# A nanobody against an Hpt domain-containing protein

The target, an Hpt domain-containing protein from Lachnospiraceae: MDFLEAMQKIVPDVNRTLCRFSGNQKLWERFVKKFGDDPSYSDLGKAVEENDEEGIERMAHTLKGVAANMGFDPLSEACAKLVSAVRSKKTEEYAEDWTVIQEQHGKIMDVIKDL

The starting nanobody, numbered sequentially along the chain: EVQLVESGGGLVQAGESLRLSCAASGSTIGDHLMGWYRQPPGKQREGVAAILGPSLTWYAESVKGRFAISKANAKNTVYLQMNSLRPEDTAVYYCKVNVDDVDYWGQGTQVTVSS

Here is the predicted structure of the unmutated complex.
């Protein structure tokens, strides 16, 4: 599958994202291929499991930024919701927000694993 | 308005090390895509290293294993550690950040490696 074809499935605005990488598709592709190596997702999962609120906020905020820069806006938005929930002490929302993050992350990983 | 100031360049002997710094003001660089580029004498500017999030890094093949990009969010600063320098590393080095789809560039710092 062509890289840009794959990105159309998981990046709402491919052109805007490519501009963020200065039109350098190969650079964007290299970061996308390494996205699964970023520890933010797994560390977020550990923080949620441990109910470590400082860890949840930190890791969700980090994953939000990584996702946004790569053009994975639905994942970034899901992370932002969890950050907001932690800052507002809405503990009852953490599990659902984490579930949405897992769903969005899984969708991305399913697309990029065969690149 | 984001401003970037590079420092740490200079004249060194082949095999020595330098550490470049890129101090940012006007916005936090935290989760934004940051990169180091260089322009060798008489050549086009080329990408050297990039960092996104806490751990996603990229290096040009010519510098892989010798250069390391890192950042200190508390200091709003990105670093390029350059080890085992070679004469072909001689260039003006620039840092770049992309903030809200706008590229910001530093003024550059000269690195000269004598044999």

Every structure and every effect on binding here was computed rather than measured.

## CDR3 and its CDR2 neighbours

We began with N98->W in the binder's CDR3, where the asparagine lay against the target's R20. When you put that substitution in, predicted affinity fell sharply. No reliable complex emerged, so we could only infer that tryptophan was too bulky there.

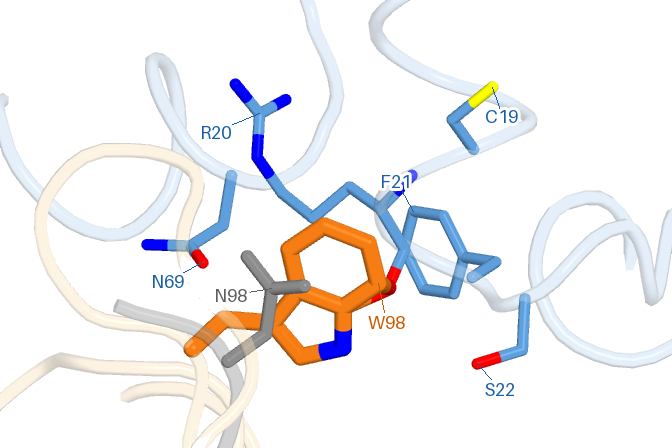
N98->W near target C19, R20 and F21, with the old side chain gray, the new one orange and target residues blue. The close-ups each come from a single predicted structure, whose polar contacts are dashed; some don't hold up in repeat predictions, and the text doesn't count them.

Next came T57->P/W58->Y/D101->M. Binder T57 grazed target F31 and K34, W58 covered L27, R30 and F31, and D101 formed salt bridges with R16 and R20. One would have expected this variant to bind far more weakly than the working design. Its placement was uncertain; the lost charge and a proline constraining the backbone were both suspects.

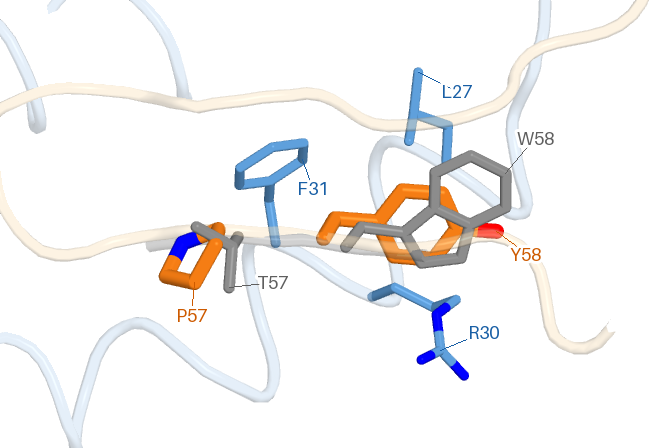
W58->Y and T57->P beside target L27, R30 and F31.

T57->R/N98->D/D101->S revisited the light contact at binder position 57 and the two residues facing target R20. On this prediction, binding became weaker. The new D98 paired with R20, but S101 only brushed the target's arginines, and R57 remained peripheral. Moving the acid apparently did not replace what D101 had supplied.

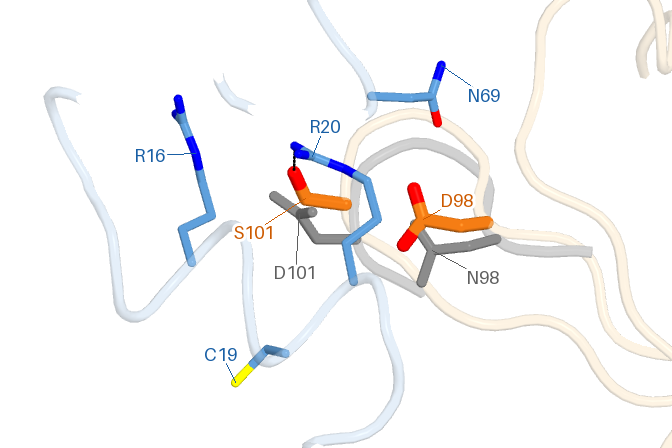
D101->S and N98->D with target R16, C19 and R20.

P54->W/N98->W replaced a CDR2 proline resting on target T62, along with the asparagine beside R20. Versus the working design, this was probably the weaker binder. Again the complex could not be placed with confidence, so the second tryptophan had evidently not rescued W98.

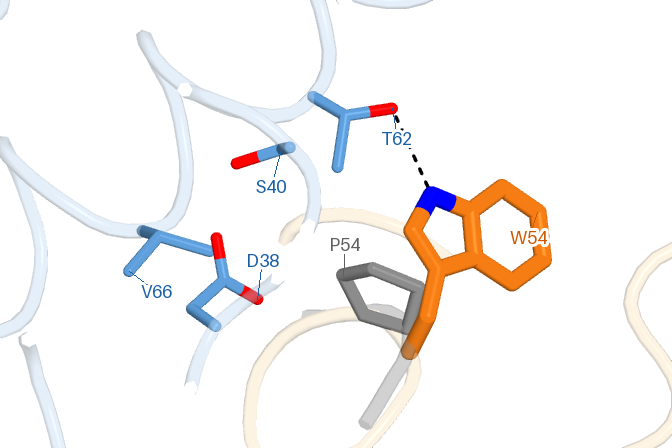
P54->W near target D38, T62 and V66.

## CDR2 and the surface around target F31

In H32->F/L52->R/D101->S, the binder gave up a histidine skimming target N69, a leucine nestled against F31, N69 and M70, and the acid at 101. With these substitutions, it was predicted to bind much worse. There was no dependable structure to inspect, though putting a charge into a largely nonpolar patch was one plausible cost.

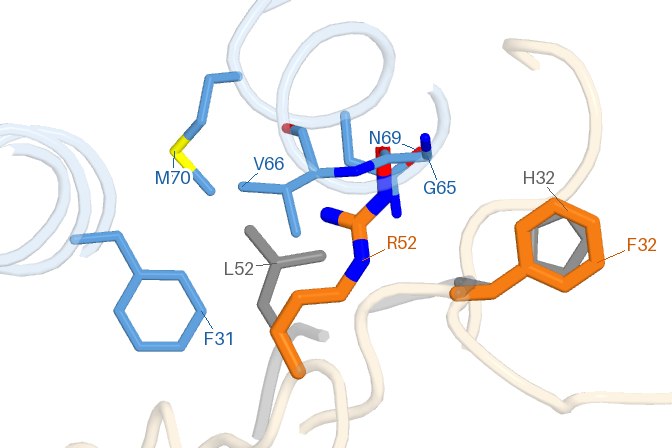
L52->R and H32->F near target F31, N69 and M70.

Then we had G53->T/S55->F. The binder's glycine had hardly reached target V66, and its serine had hydrogen-bonded to D38. Predicted affinity rose, and this became the working design. T53 took over the bond to D38, while F55 lay across D38 and P39. Binder L56 reached target M70, although A50, L52 and P54 let go of F31, M70 and T62, respectively. The pair may have helped by keeping a hydroxyl on D38 while adding nonpolar contact.

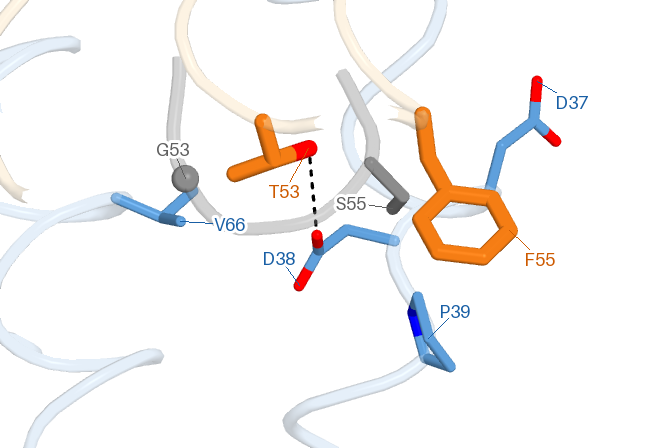
S55->F and G53->T beside target D38, P39 and V66.

L33->I/F55->S restored that serine and altered a CDR1 leucine that touched target F21 and F31 and bonded through its backbone to N69. We would have expected binding about as tight as before, so the working design stayed. I33 kept the aromatic contacts without the backbone bond, and S55 bonded to D38 again. This hinted that the phenylalanine was dispensable with T53 present.

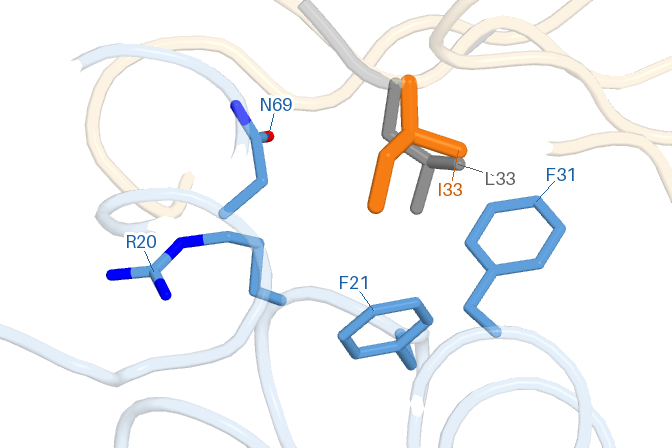
L33->I among target F21, F31 and N69.

W58->D swapped the binder's large ring over target L27, R30 and F31 for a small acid. The prediction was stronger binding, and the substitution was carried forward. D58 still touched those residues and added salt bridges to R30 and K34. Nearby, binder T57 gained a backbone hydrogen bond to K34, and A50 shifted from L27 to F31. This basic edge of the target seemed to value complementary charge over bulk.

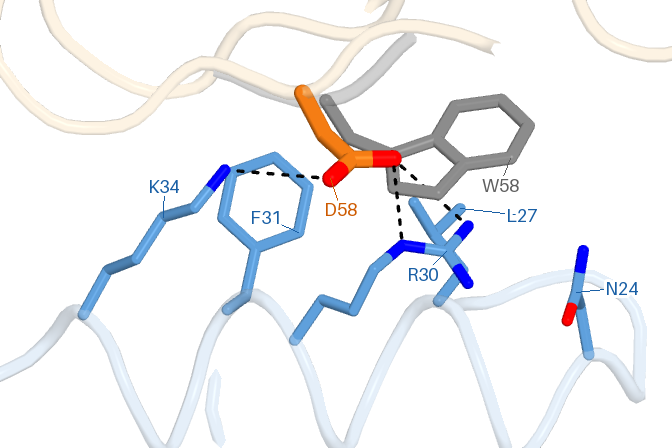
W58->D with target L27, R30, F31 and K34.

## CDR1 and the flanks of the site

D31->H changed a binder residue whose remaining contact was a backbone hydrogen bond to target N69. Versus the working design, it was probably an equally good binder, and it was not kept. Histidine preserved that bond and reached target H61 and G65, but the extra contact apparently bought little.

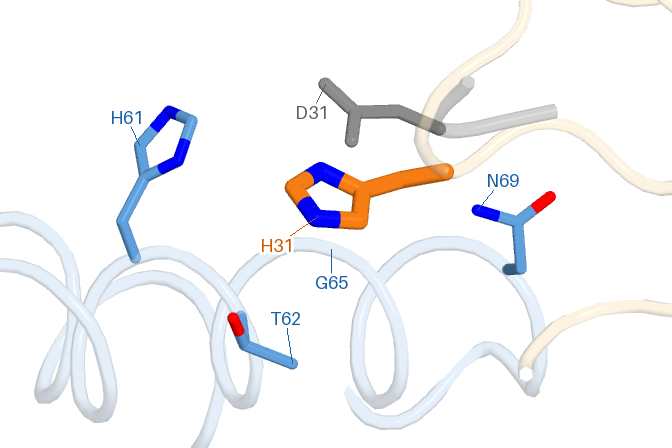
D31->H near target H61, G65 and N69.

F55->L/D101->E altered the binder's ring on target P39 and its acid between R16 and R20. Made together, these substitutions were predicted to worsen binding. Yet L55 still met P39, and E101 kept its salt bridges while reaching C19. Binder L56 slipped off target M70, but so it had with L33->I/F55->S, at no evident cost. The contacts did not explain this result.

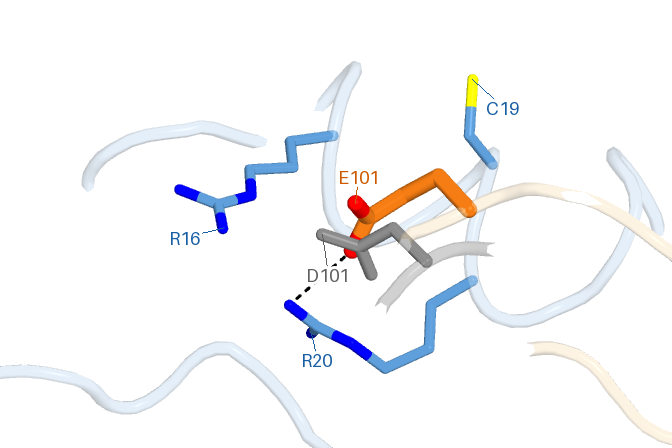
D101->E beside target R16, C19 and R20.

With D31->F/L52->V, we returned to the binder's backbone link to target N69 and its leucine against target F31 and N69. Modelled affinity held, and the working design was unchanged. The new phenylalanine kept the link and leaned on T62 and G65, while valine preserved the leucine's partners. A slightly smaller branched side chain seemed acceptable at 52, at least in this pairing.

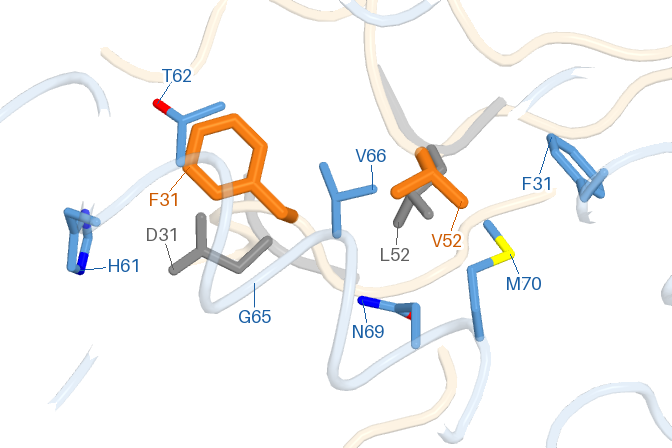
D31->F and L52->V with target F31, T62, G65 and N69.

## The middle of CDR2

L52->Y/F55->R/D58->Y replaced that same leucine, the ring on target P39, and the acid paired with R30 and K34. Much weaker binding was expected. The model gave no trustworthy arrangement, so blame could not be divided, though tyrosine at 58 could not have supplied the aspartate's charge.

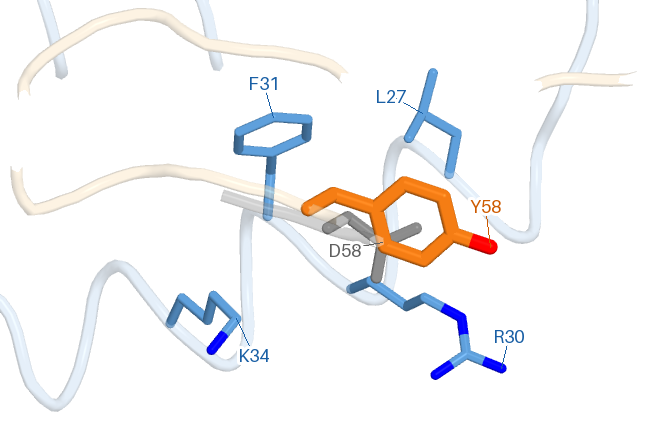
D58->Y near target L27, R30, F31 and K34.

The next step was L52->A/L56->N/D103->M. Besides L52, it involved binder L56, which spanned target F31, K34, D38, V66 and M70, and binder D103, which hydrogen-bonded to S22. On this prediction, binding became far weaker. All three replacements made only glancing contact, and binder T53 lost its bond to D38. New hydrogen bonds from binder K96 and N98 to the backbone of target R20 apparently could not offset the thinner nonpolar core.

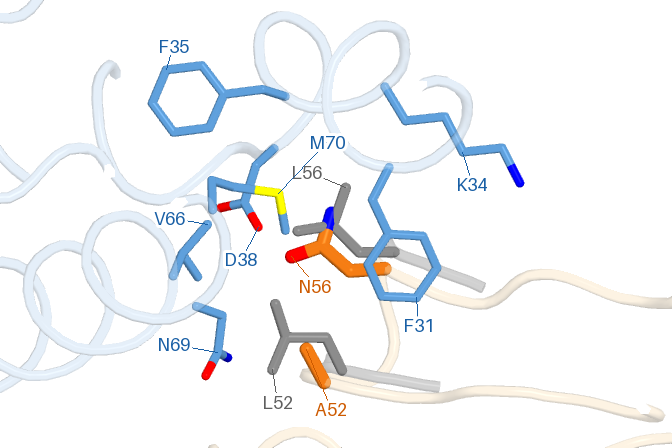
L56->N and L52->A facing target F31, K34, V66 and M70.

L52->A was then tried alone, shortening the binder side chain against target F31 and N69. This variant was probably a far weaker binder than the working design. Alanine still touched F31 but no longer N69, and binder L56 lost M70. That isolated position 52 as important, most likely because a methyl group left too much space unfilled.

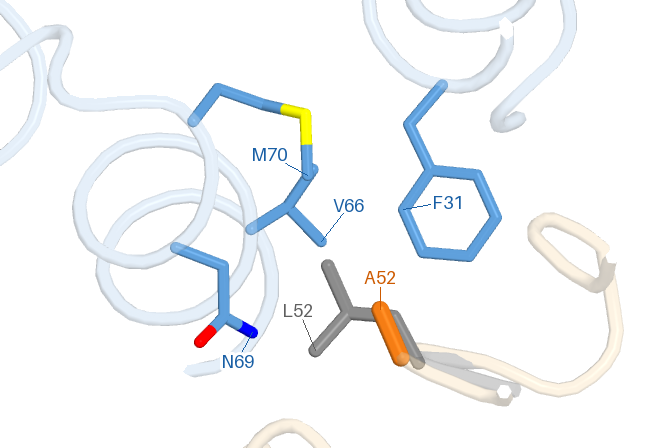
L52->A among target F31, V66, N69 and M70.

## Across the three loops

G30->E/H32->K/D101->E combined CDR1 and CDR3 substitutions. Binder G30 had no steady partner, H32 grazed target N69, and D101 bridged R16 and R20. With this set, the binder was predicted to bind better, and it became the working design. E30 stayed clear of the target and K32 still only grazed N69. E101 touched R16 and C19, retaining a salt bridge only to R20. These contacts offered no clear explanation, and since E101 had also appeared in a weaker variant, it could not take the credit alone.

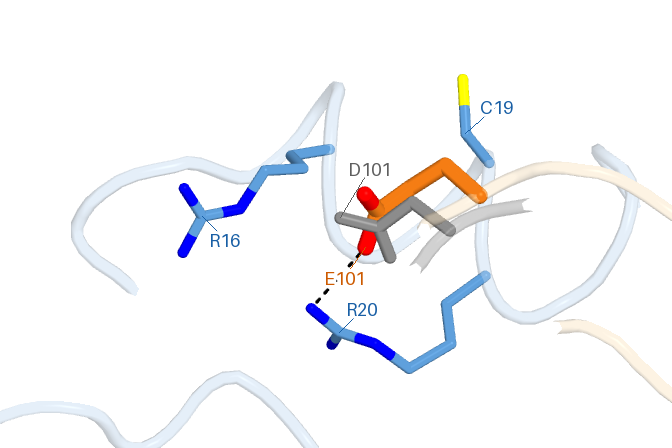
D101->E with target R16, C19 and R20.

F55->D/L56->Y/D103->R changed the binder's contact with target P39, its leucine over F31, K34, D38 and V66, and its bond to S22. Computed affinity fell. Y56 reached F35 and M70 as well and hydrogen-bonded to D38, but D55 left P39 and R103 found no stable partner. Binder A50 and L52 also lost target F31, and T53 lost D38. The tyrosine may have gained its contacts at its neighbours' expense.

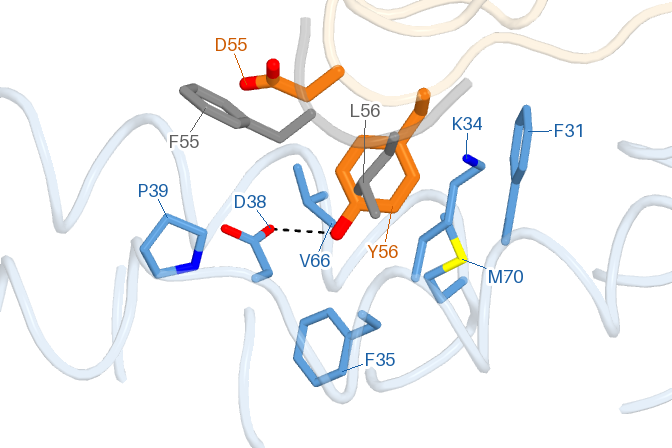
L56->Y and F55->D around target F31, F35, D38 and P39.

D31->W put a large ring on the binder residue whose backbone bonded to target N69. We would have expected it to bind more weakly than the working design. Tryptophan kept that bond, covered H61, T62 and G65, and hydrogen-bonded to H61, while binder L52 came away from target F31. Histidine and phenylalanine had been tolerated, so perhaps this larger ring nudged the binder out of position.

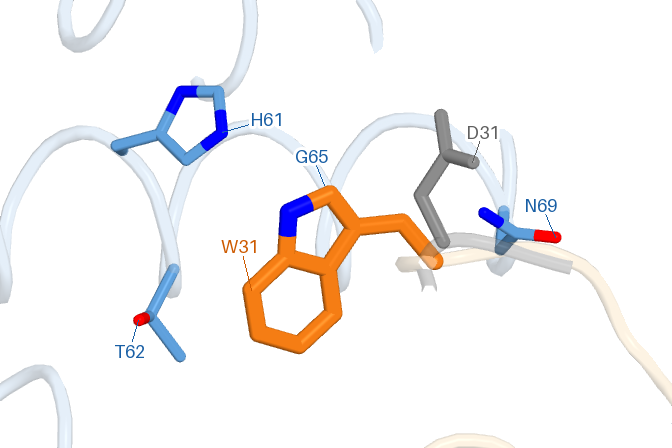
D31->W beside target H61, T62, G65 and N69.

L52->F/F55->M/E101->V replaced the binder's leucine against target F31 and N69, its ring on P39, and its glutamate paired with R20. The prediction was much weaker binding. F52 added contacts with F21 and M70, and M55 stayed on P39, but V101 touched only R16. The missing salt bridge was a likely cost, and crowding at 52 a possible one.

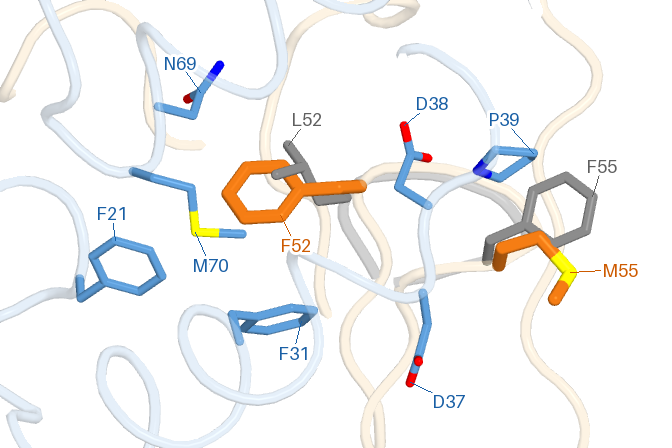
L52->F and F55->M near target F21, F31, P39 and M70.

## The whole interface

The best design carried G30->E/H32->K/G53->T/S55->F/W58->D/D101->E. Its interface was modelled with confidence, and it was predicted to bind far better than the starting nanobody.

Its sequence was: EVQLVESGGGLVQAGESLRLSCAASGSTIEDKLMGWYRQPPGKQREGVAAILTPFLTDYAESVKGRFAISKANAKNTVYLQMNSLRPEDTAVYYCKVNVDEVDYWGQGTQVTVSS

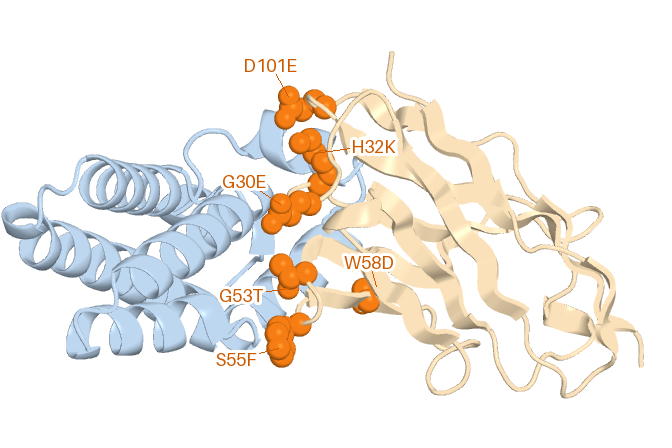
The final complex, with the target pale blue, the binder pale orange and side chains that differ from the start as orange spheres.

So what did this target want? The predictions favored a nonpolar centre, with binder L33, A50, L52 and L56 gathered around target F31. Position 52 suited a medium, branched hydrophobic side chain: alanine was very costly on its own, and every combination with an aromatic or arginine there fared poorly.

Around that centre, they favored acids facing the target's basic residues. The clearest gain was binder D58 against R30 and K34, and every variant lacking an acid at 101, opposite R16 and R20, did worse. They also favored T53 bonding to target D38 with F55 on P39, although serine at 55 was tolerated alongside I33. Binder K96 and D103 held target S22, but neither was tested alone.

The predictions argued against tryptophan at binder positions 31 and 98. Here, a well-filled centre and matching charges appeared to matter more than simply touching more of the target.